# Side-chain swaps in an antibody against an L-PSP family endoribonuclease

The target, an L-PSP family endoribonuclease: MANHDLDFTPDLDPDSISSDVIGFNGILVSTQIPVRADGSLELGDITVQSECTLQALKVALERAGSSMDRVMHLTIYLTDMAERAAFNEVYKRFFAKPWPVRAAVGVASLAVEGMRVEVTAMAAKG

The starting antibody Fv: VH: QVQLVQSGAEVKKPGASVKVSCKASGYTFTDTVINWMRQAPGQGLEWMGWINVYLGETKYADKFQGRVTFTLDTSISTAYMELSRLRSDDTAVYYCARYLMYGSPAFDYWGQGTLVTVSS VL: DVVMTQSPLSLPVTLGQPASISCRSSQSVVLDDEFSTLHWYLQKPGQSPQLLIYKISKRASGVPDRFSGSGSGTDFTLKISRVEAEDVGVYYCMQQLQSTATFGQGTKLEIK

Backbone model:
Amino acid sequence: MANHDLDFTPDLDPDSISSDVIGFNGILVSTQIPVRADGSLELGDITVQSECTLQALKVALERAGSSMDRVMHLTIYLTDMAERAAFNEVYKRFFAKPWPVRAAVGVASLAVEGMRVEVTAMAAKG
Amino acid sequence: QVQLVQSGAEVKKPGASVKVSCKASGYTFTDTVINWMRQAPGQGLEWMGWINVYLGETKYADKFQGRVTFTLDTSISTAYMELSRLRSDDTAVYYCARYLMYGSPAFDYWGQGTLVTVSS
Amino acid sequence: DVVMTQSPLSLPVTLGQPASISCRSSQSVVLDDEFSTLHWYLQKPGQSPQLLIYKISKRASGVPDRFSGSGSGTDFTLKISRVEAEDVGVYYCMQQLQSTATFGQGTKLEIK
């Protein structure tokens, strides 16, 4: 597939191996981790990590011409499924009906020690 | 090309306030966390804080909390730093620098600096 | 707050000779390859600082390969394999952990 069919956020770091958002045929894909408003990693409790992660997703989608209410599917990775209820309380502040399709899965670990949540979203562009 | 252009030098009396501007061009301003630093004559760099342009969220170094305010005018791609209740030891060159949240991982572009002189 | 300590604070060097600058942090500033928060800046005489090395070892655009960075945990080093006249200035290490930034005191490199 020629590169002209893809929409993505430019990355000025030549050593980066991932994109913030990629789009194709009106569908955007983004994976977000708990980053603060300055781009630093938030390693506090699940509530602050969930807030940072969903805020980062919101910003990423808006910059790509979408919004949280256009998210079709959300995959939620948690290192401790006992924390799912706390994640859900934050989630309800970022989403509303009609709800996205969801998958919440427990994982042994995420990429950085102390990270409790990561999300992947598919959203409709535009 | 990326530029951060700061306002000109200022001379202030103790107790006054100063507002330094930092105008960005050559990139998407809302991608930025603008950081402010200062450098007293003959001294090293000192970090003052940051403002996230998209969110409007700020963080101030403890030393400046209560005296510094960062603001934005996104319609002209400009960030501002205001420092109040000036003292003679606030005499310094003040810098803005950008940090891209989704790109370059450090302060890759700096303004030219603004000398603020505080004297009685 | 994370304290950054540079040594030496003054570094006279003969042209063409190597130079080495040390930076030590009061706590680890390395979380992961993508979240390494240790950077180096050069401030040439009369100029604004410029990014030299980011994430410990990555050269910024336009930086010659005679500059290299290394380190881990709390101990970091900037090396210049052969000092040139244009390398004169003050070198700062900086960290950005926990949404705050801290600079080292600076190392003034001069040609003797």

The site spans target loops around L12–D15, I33–L43 and V112, and a helix bearing V59, E62 and R63. Binder residues are marked HC (heavy chain) or LC (light chain) and numbered sequentially along each chain; unmarked residues are the target's. All structures and binding effects here are computed, not measured.

## 1. LC F35M

How would the binder fare with LC F35M? It is predicted to do worse than the starting design, our first reference. In CDR-L1, LC F35 rests against the hydrophobic I33, L41 and V112. The variant cannot be placed reliably, but flexible methionine may fill this patch less well than a flat ring.

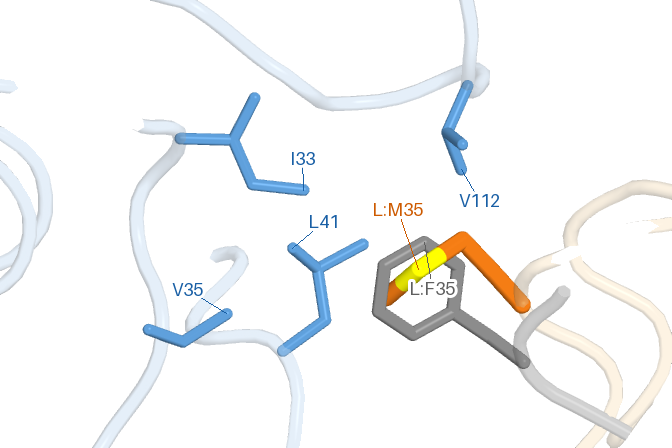
LC F35M beside target I33, V35, L41 and V112, with the old side chain gray, the new one orange and target residues blue. These views use one predicted model apiece and draw its polar contacts as dashes; the description keeps to bonds found in a majority of the models.

## 2. HC Y54T/LC F35L

What does HC Y54T/LC F35L do to binding? It severely impairs predicted binding. In CDR-H2, HC Y54 lies against V59 and hydrogen-bonds to E62, while LC F35 covers the hydrophobic patch. Shrinking both rings plausibly loosens separate parts of the interface, though no dependable structure emerges and neither swap can be blamed alone.

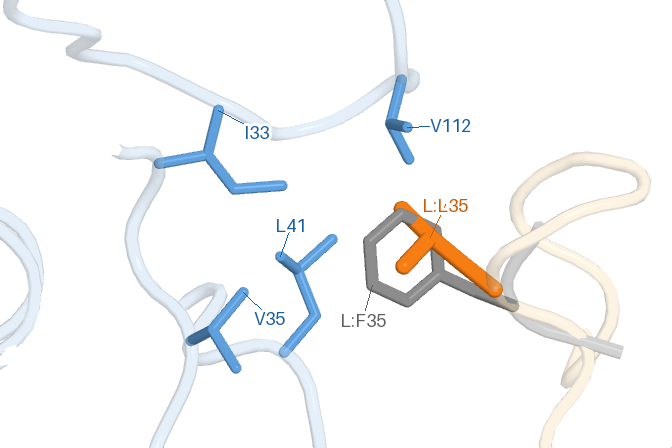
LC F35L with target I33, V35, L41 and V112.

## 3. LC D32S

Does LC D32S undermine what the reference does well? No, it is predicted to build on it, and becomes the new reference. The CDR-L1 aspartate sits against V112, whereas serine only grazes it, and nearby LC F35 gains contact with V35. A smaller, neutral residue may help the ring settle in this particular background.

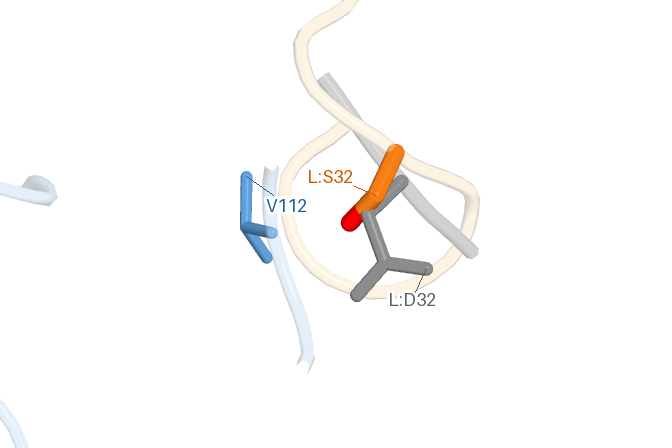
LC D32S beside target V112.

## 4. HC M101L/LC S99H

How would HC M101L/LC S99H compare with the reference? It is expected to fare far worse. HC M101 in CDR-H3 touches A37, D38 and G39, and LC S99 in CDR-L3 hydrogen-bonds to D38 and S40. Branched leucine or bulkier histidine could disturb the fit around this loop, but the variant's placement is uncertain and their effects cannot be separated.

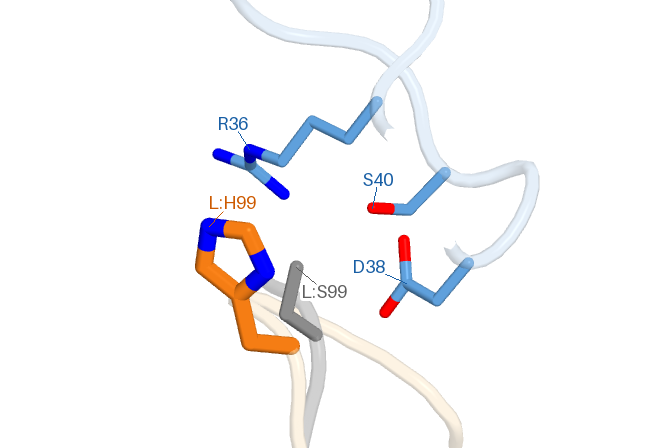
LC S99H with target R36, D38 and S40.

## 5. HC W50H/Y102P

How does HC W50H/Y102P affect binding? Modelled binding suffers greatly. HC W50 covers A37 and D38, while HC Y102 touches D20 and R63 and forms backbone hydrogen bonds with L12 and D13. Histidine offers less surface, and proline lacks a backbone NH. Either could matter, though no trustworthy complex is available to check.

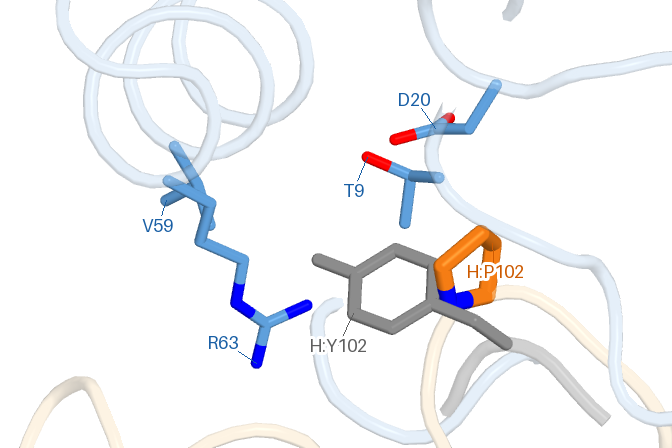
HC Y102P with target T9, D20, V59 and R63.

## 6. LC L31Y

Does LC L31Y weaken the reference's hold? Yes, it is predicted to. The CDR-L1 leucine meets L41 and L43. Tyrosine keeps these partners and reaches V112, but LC F35 loses V35. The larger ring may gain its extra contact at its neighbor's expense.

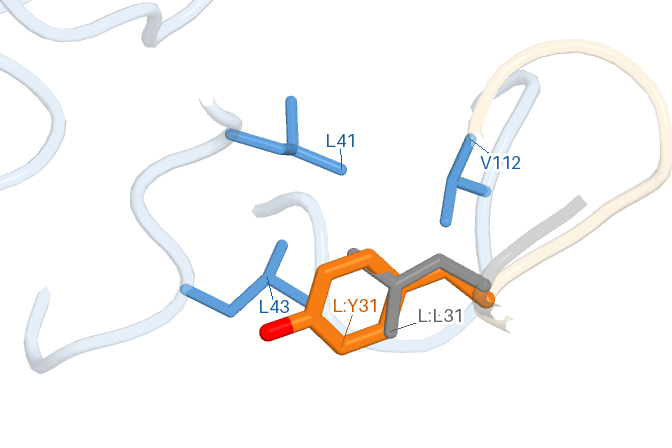
LC L31Y with target L41, L43 and V112.

## 7. HC N52Y

Were the binder to carry HC N52Y, how would it fare? Far worse than the reference, by prediction. In CDR-H2, HC N52 hydrogen-bonds to the backbone of A37. Tyrosine is probably too large to sit so near the target loop, although the variant's own contacts remain unresolved.

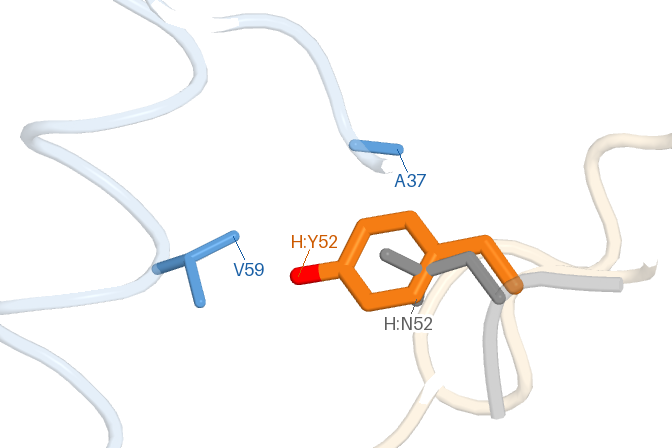
HC N52Y with target A37 and V59.

## 8. HC T32S/Y99H

What does HC T32S/Y99H do to binding? It enhances predicted binding, and both swaps join the reference. HC position 32 in CDR-H1 has no lasting target contact before or after. In CDR-H3, HC H99 stays against D38 but lacks tyrosine's hydrogen bond to that residue's backbone.

Elsewhere, HC D31 gains L12, HC M101 gains V59 and HC Y102 gains V35, while A37 loses its hydrogen bond with HC N52 and its packing with HC W50 and HC E57. The benefit may come from the heavy-chain loops resettling, and cannot be assigned to either swap.

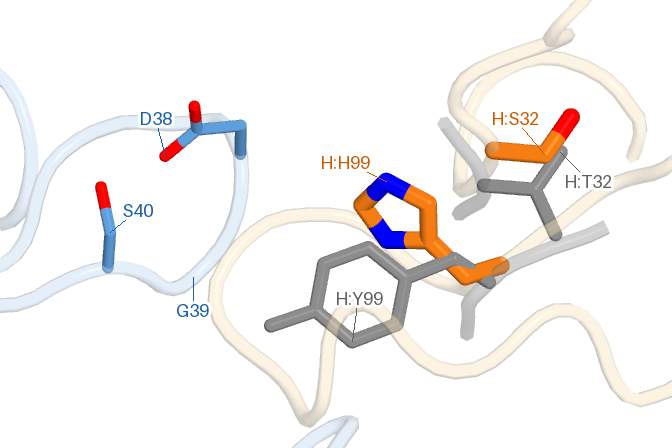
HC T32S/Y99H with target D38, G39 and S40.

## 9. LC S32D

Does restoring aspartate with LC S32D undermine the reference? No, it is predicted to keep pace, and serine stays. Both residues contact V112, though with aspartate LC L31 loses L41. Set beside trial 3, this suggests that serine's advantage depends on the surrounding sequence.

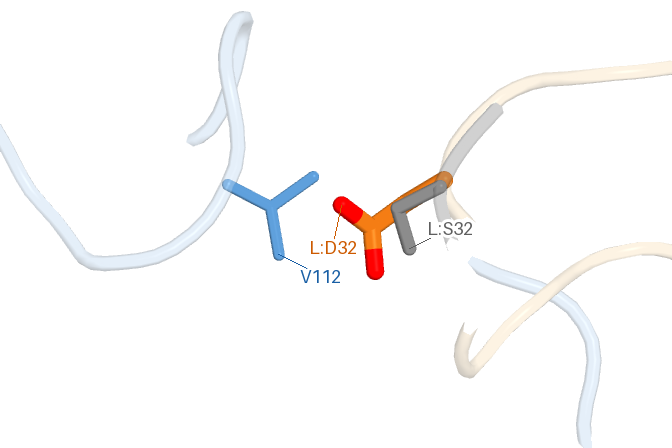
LC S32D beside target V112.

## 10. HC G103R

How would the binder fare with HC G103R? It is predicted to be on par with the reference, which keeps glycine. This CDR-H3 glycine only brushes D13, D38 and G39, whereas arginine forms salt bridges with D11 and D20 and touches V35. The cost of desolvating and ordering a long, charged side chain may cancel those gains.

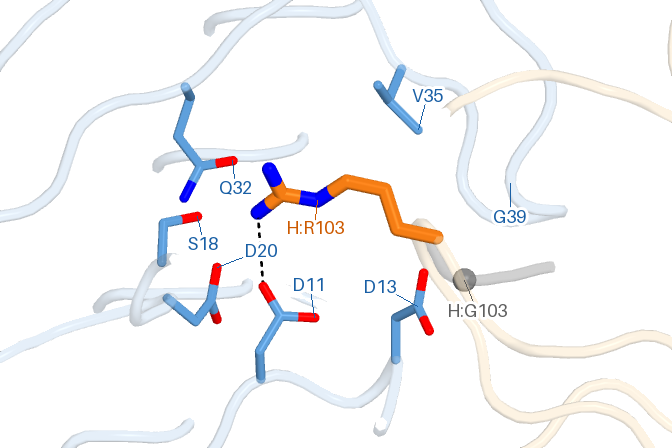
HC G103R amid target residues including D11, D13, D20 and V35.

## 11. LC E34G

What effect does LC E34G have on binding? It sharply impairs computed binding. LC E34 has no persistent target contact, and the variant yields no reliable arrangement, so contacts do not explain the result. Glycine may make CDR-L1 too flexible to position the adjacent LC F35.

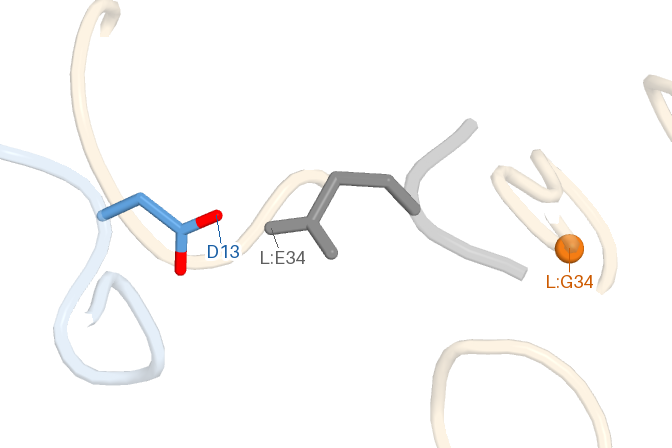
LC E34G, laid onto the reference's pose, with target D13.

## 12. HC D31F/LC F35L

Does HC D31F/LC F35L undercut the reference? Yes, predicted binding is worse. In CDR-H1, phenylalanine gives up aspartate's L12 contact and R63 salt bridge to lie along V59, E62 and R63. LC L35 keeps L41 and adds S40, but loses I33, V35 and V112.

The binder also shifts: HC Y54 gains a hydrogen bond to target K58, while HC W50, HC M101 and LC L31 lose contacts. The new interactions apparently fail to repay the losses, though each swap's share is unknown.

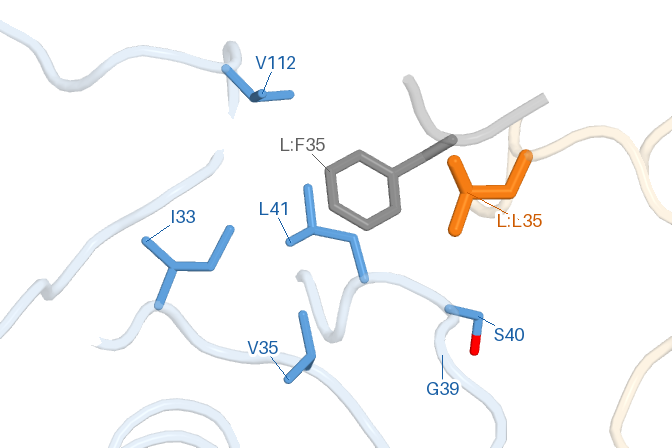
LC F35L with target I33, V35, G39, S40, L41 and V112.

## 13. HC Y54V

How would HC Y54V compare with the reference? It is expected to fare far worse. Tyrosine leans on V59 and hydrogen-bonds to E62, while valine holds no stable contact, although HC L55 picks up Q55. A short, branched side chain seems unable to reach the helix, which also fits the threonine in trial 2.

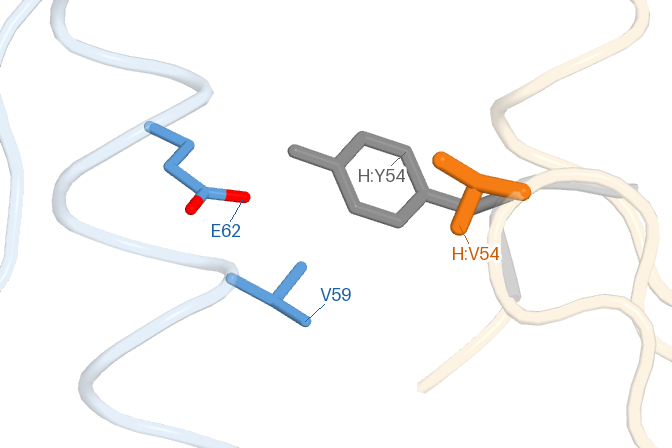
HC Y54V with target V59 and E62.

## 14. HC N52V

What does HC N52V do to binding? It improves predicted binding and enters the reference. Having lost its hydrogen bond in trial 8, asparagine scarcely reaches A37, whereas valine nestles against it. HC H99 trades packing on D38 for a hydrogen bond to its backbone, LC K55 gains a salt bridge with D15, and LC F35 loses I33. A compact nonpolar group plausibly suits alanine's methyl without the bulk of the tyrosine in trial 7.

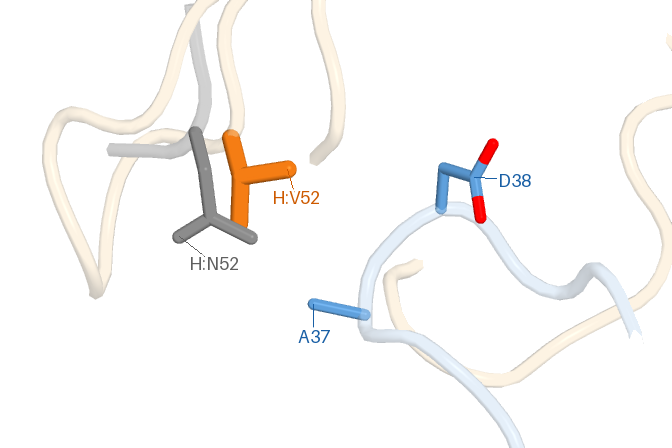
HC N52V with target A37 and D38.

## 15. HC D31W/Y102L

Does HC D31W/Y102L undermine the reference? Yes, it is predicted to bind less well. Tryptophan touches L12 and R63 but cannot form the salt bridge. Leucine retains V35, V59 and the backbone hydrogen bond that HC Y102 now makes with A37, but loses R36 and A56. Added contacts from HC M101, LC F35 and LC K58 apparently do not compensate. Either swap could be responsible.

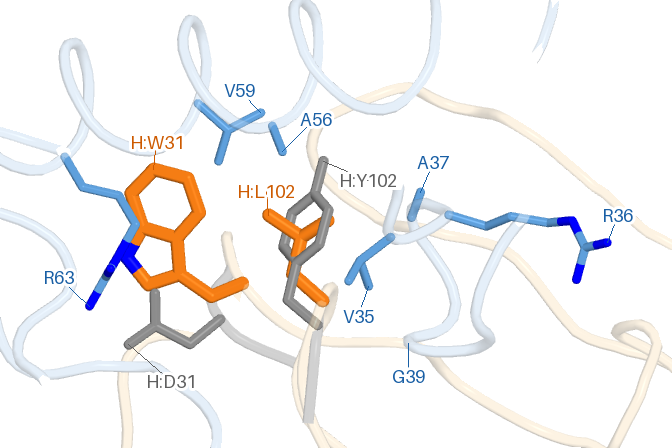
HC D31W/Y102L with target V35, R36, A37, A56, V59 and R63.

## What the predictions favor

The best design carries HC T32S/N52V/Y99H and LC D32S, and is predicted to bind far better than the start.

Its sequence: VH: QVQLVQSGAEVKKPGASVKVSCKASGYTFTDSVINWMRQAPGQGLEWMGWIVVYLGETKYADKFQGRVTFTLDTSISTAYMELSRLRSDDTAVYYCARHLMYGSPAFDYWGQGTLVTVSS VL: DVVMTQSPLSLPVTLGQPASISCRSSQSVVLSDEFSTLHWYLQKPGQSPQLLIYKISKRASGVPDRFSGSGSGTDFTLKISRVEAEDVGVYYCMQQLQSTATFGQGTKLEIK

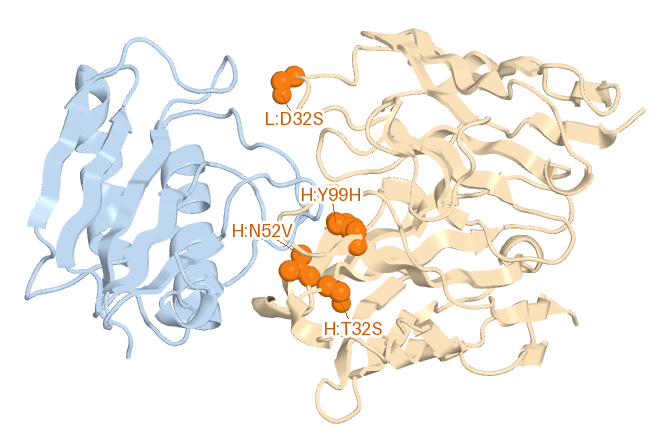
The final complex, with the target pale blue, the binder pale orange and side chains that differ from the start as orange spheres.

At the target helix, the predictions favor HC Y54, with a ring for V59 and a hydroxyl for E62. They also support an acidic HC D31 facing R63 and an aromatic HC Y102 spanning helix and loop, though these are changed only in paired swaps.

Around A37–S40, they favor a small hydrophobic residue at HC 52, alongside packing from HC W50 and hydrogen bonds from HC H99 and LC S99. The hydrophobic patch around L41 and V112 suits LC F35 and LC L31. In the final model, HC L100 and HC M101 cover L12, and the basic LC K55 and LC K58 meet the acidic D13–D15 stretch.

The predictions argue against bulky rings at HC 52 or LC 31, removing the rings at HC 54 or LC 35, and glycine at LC 34.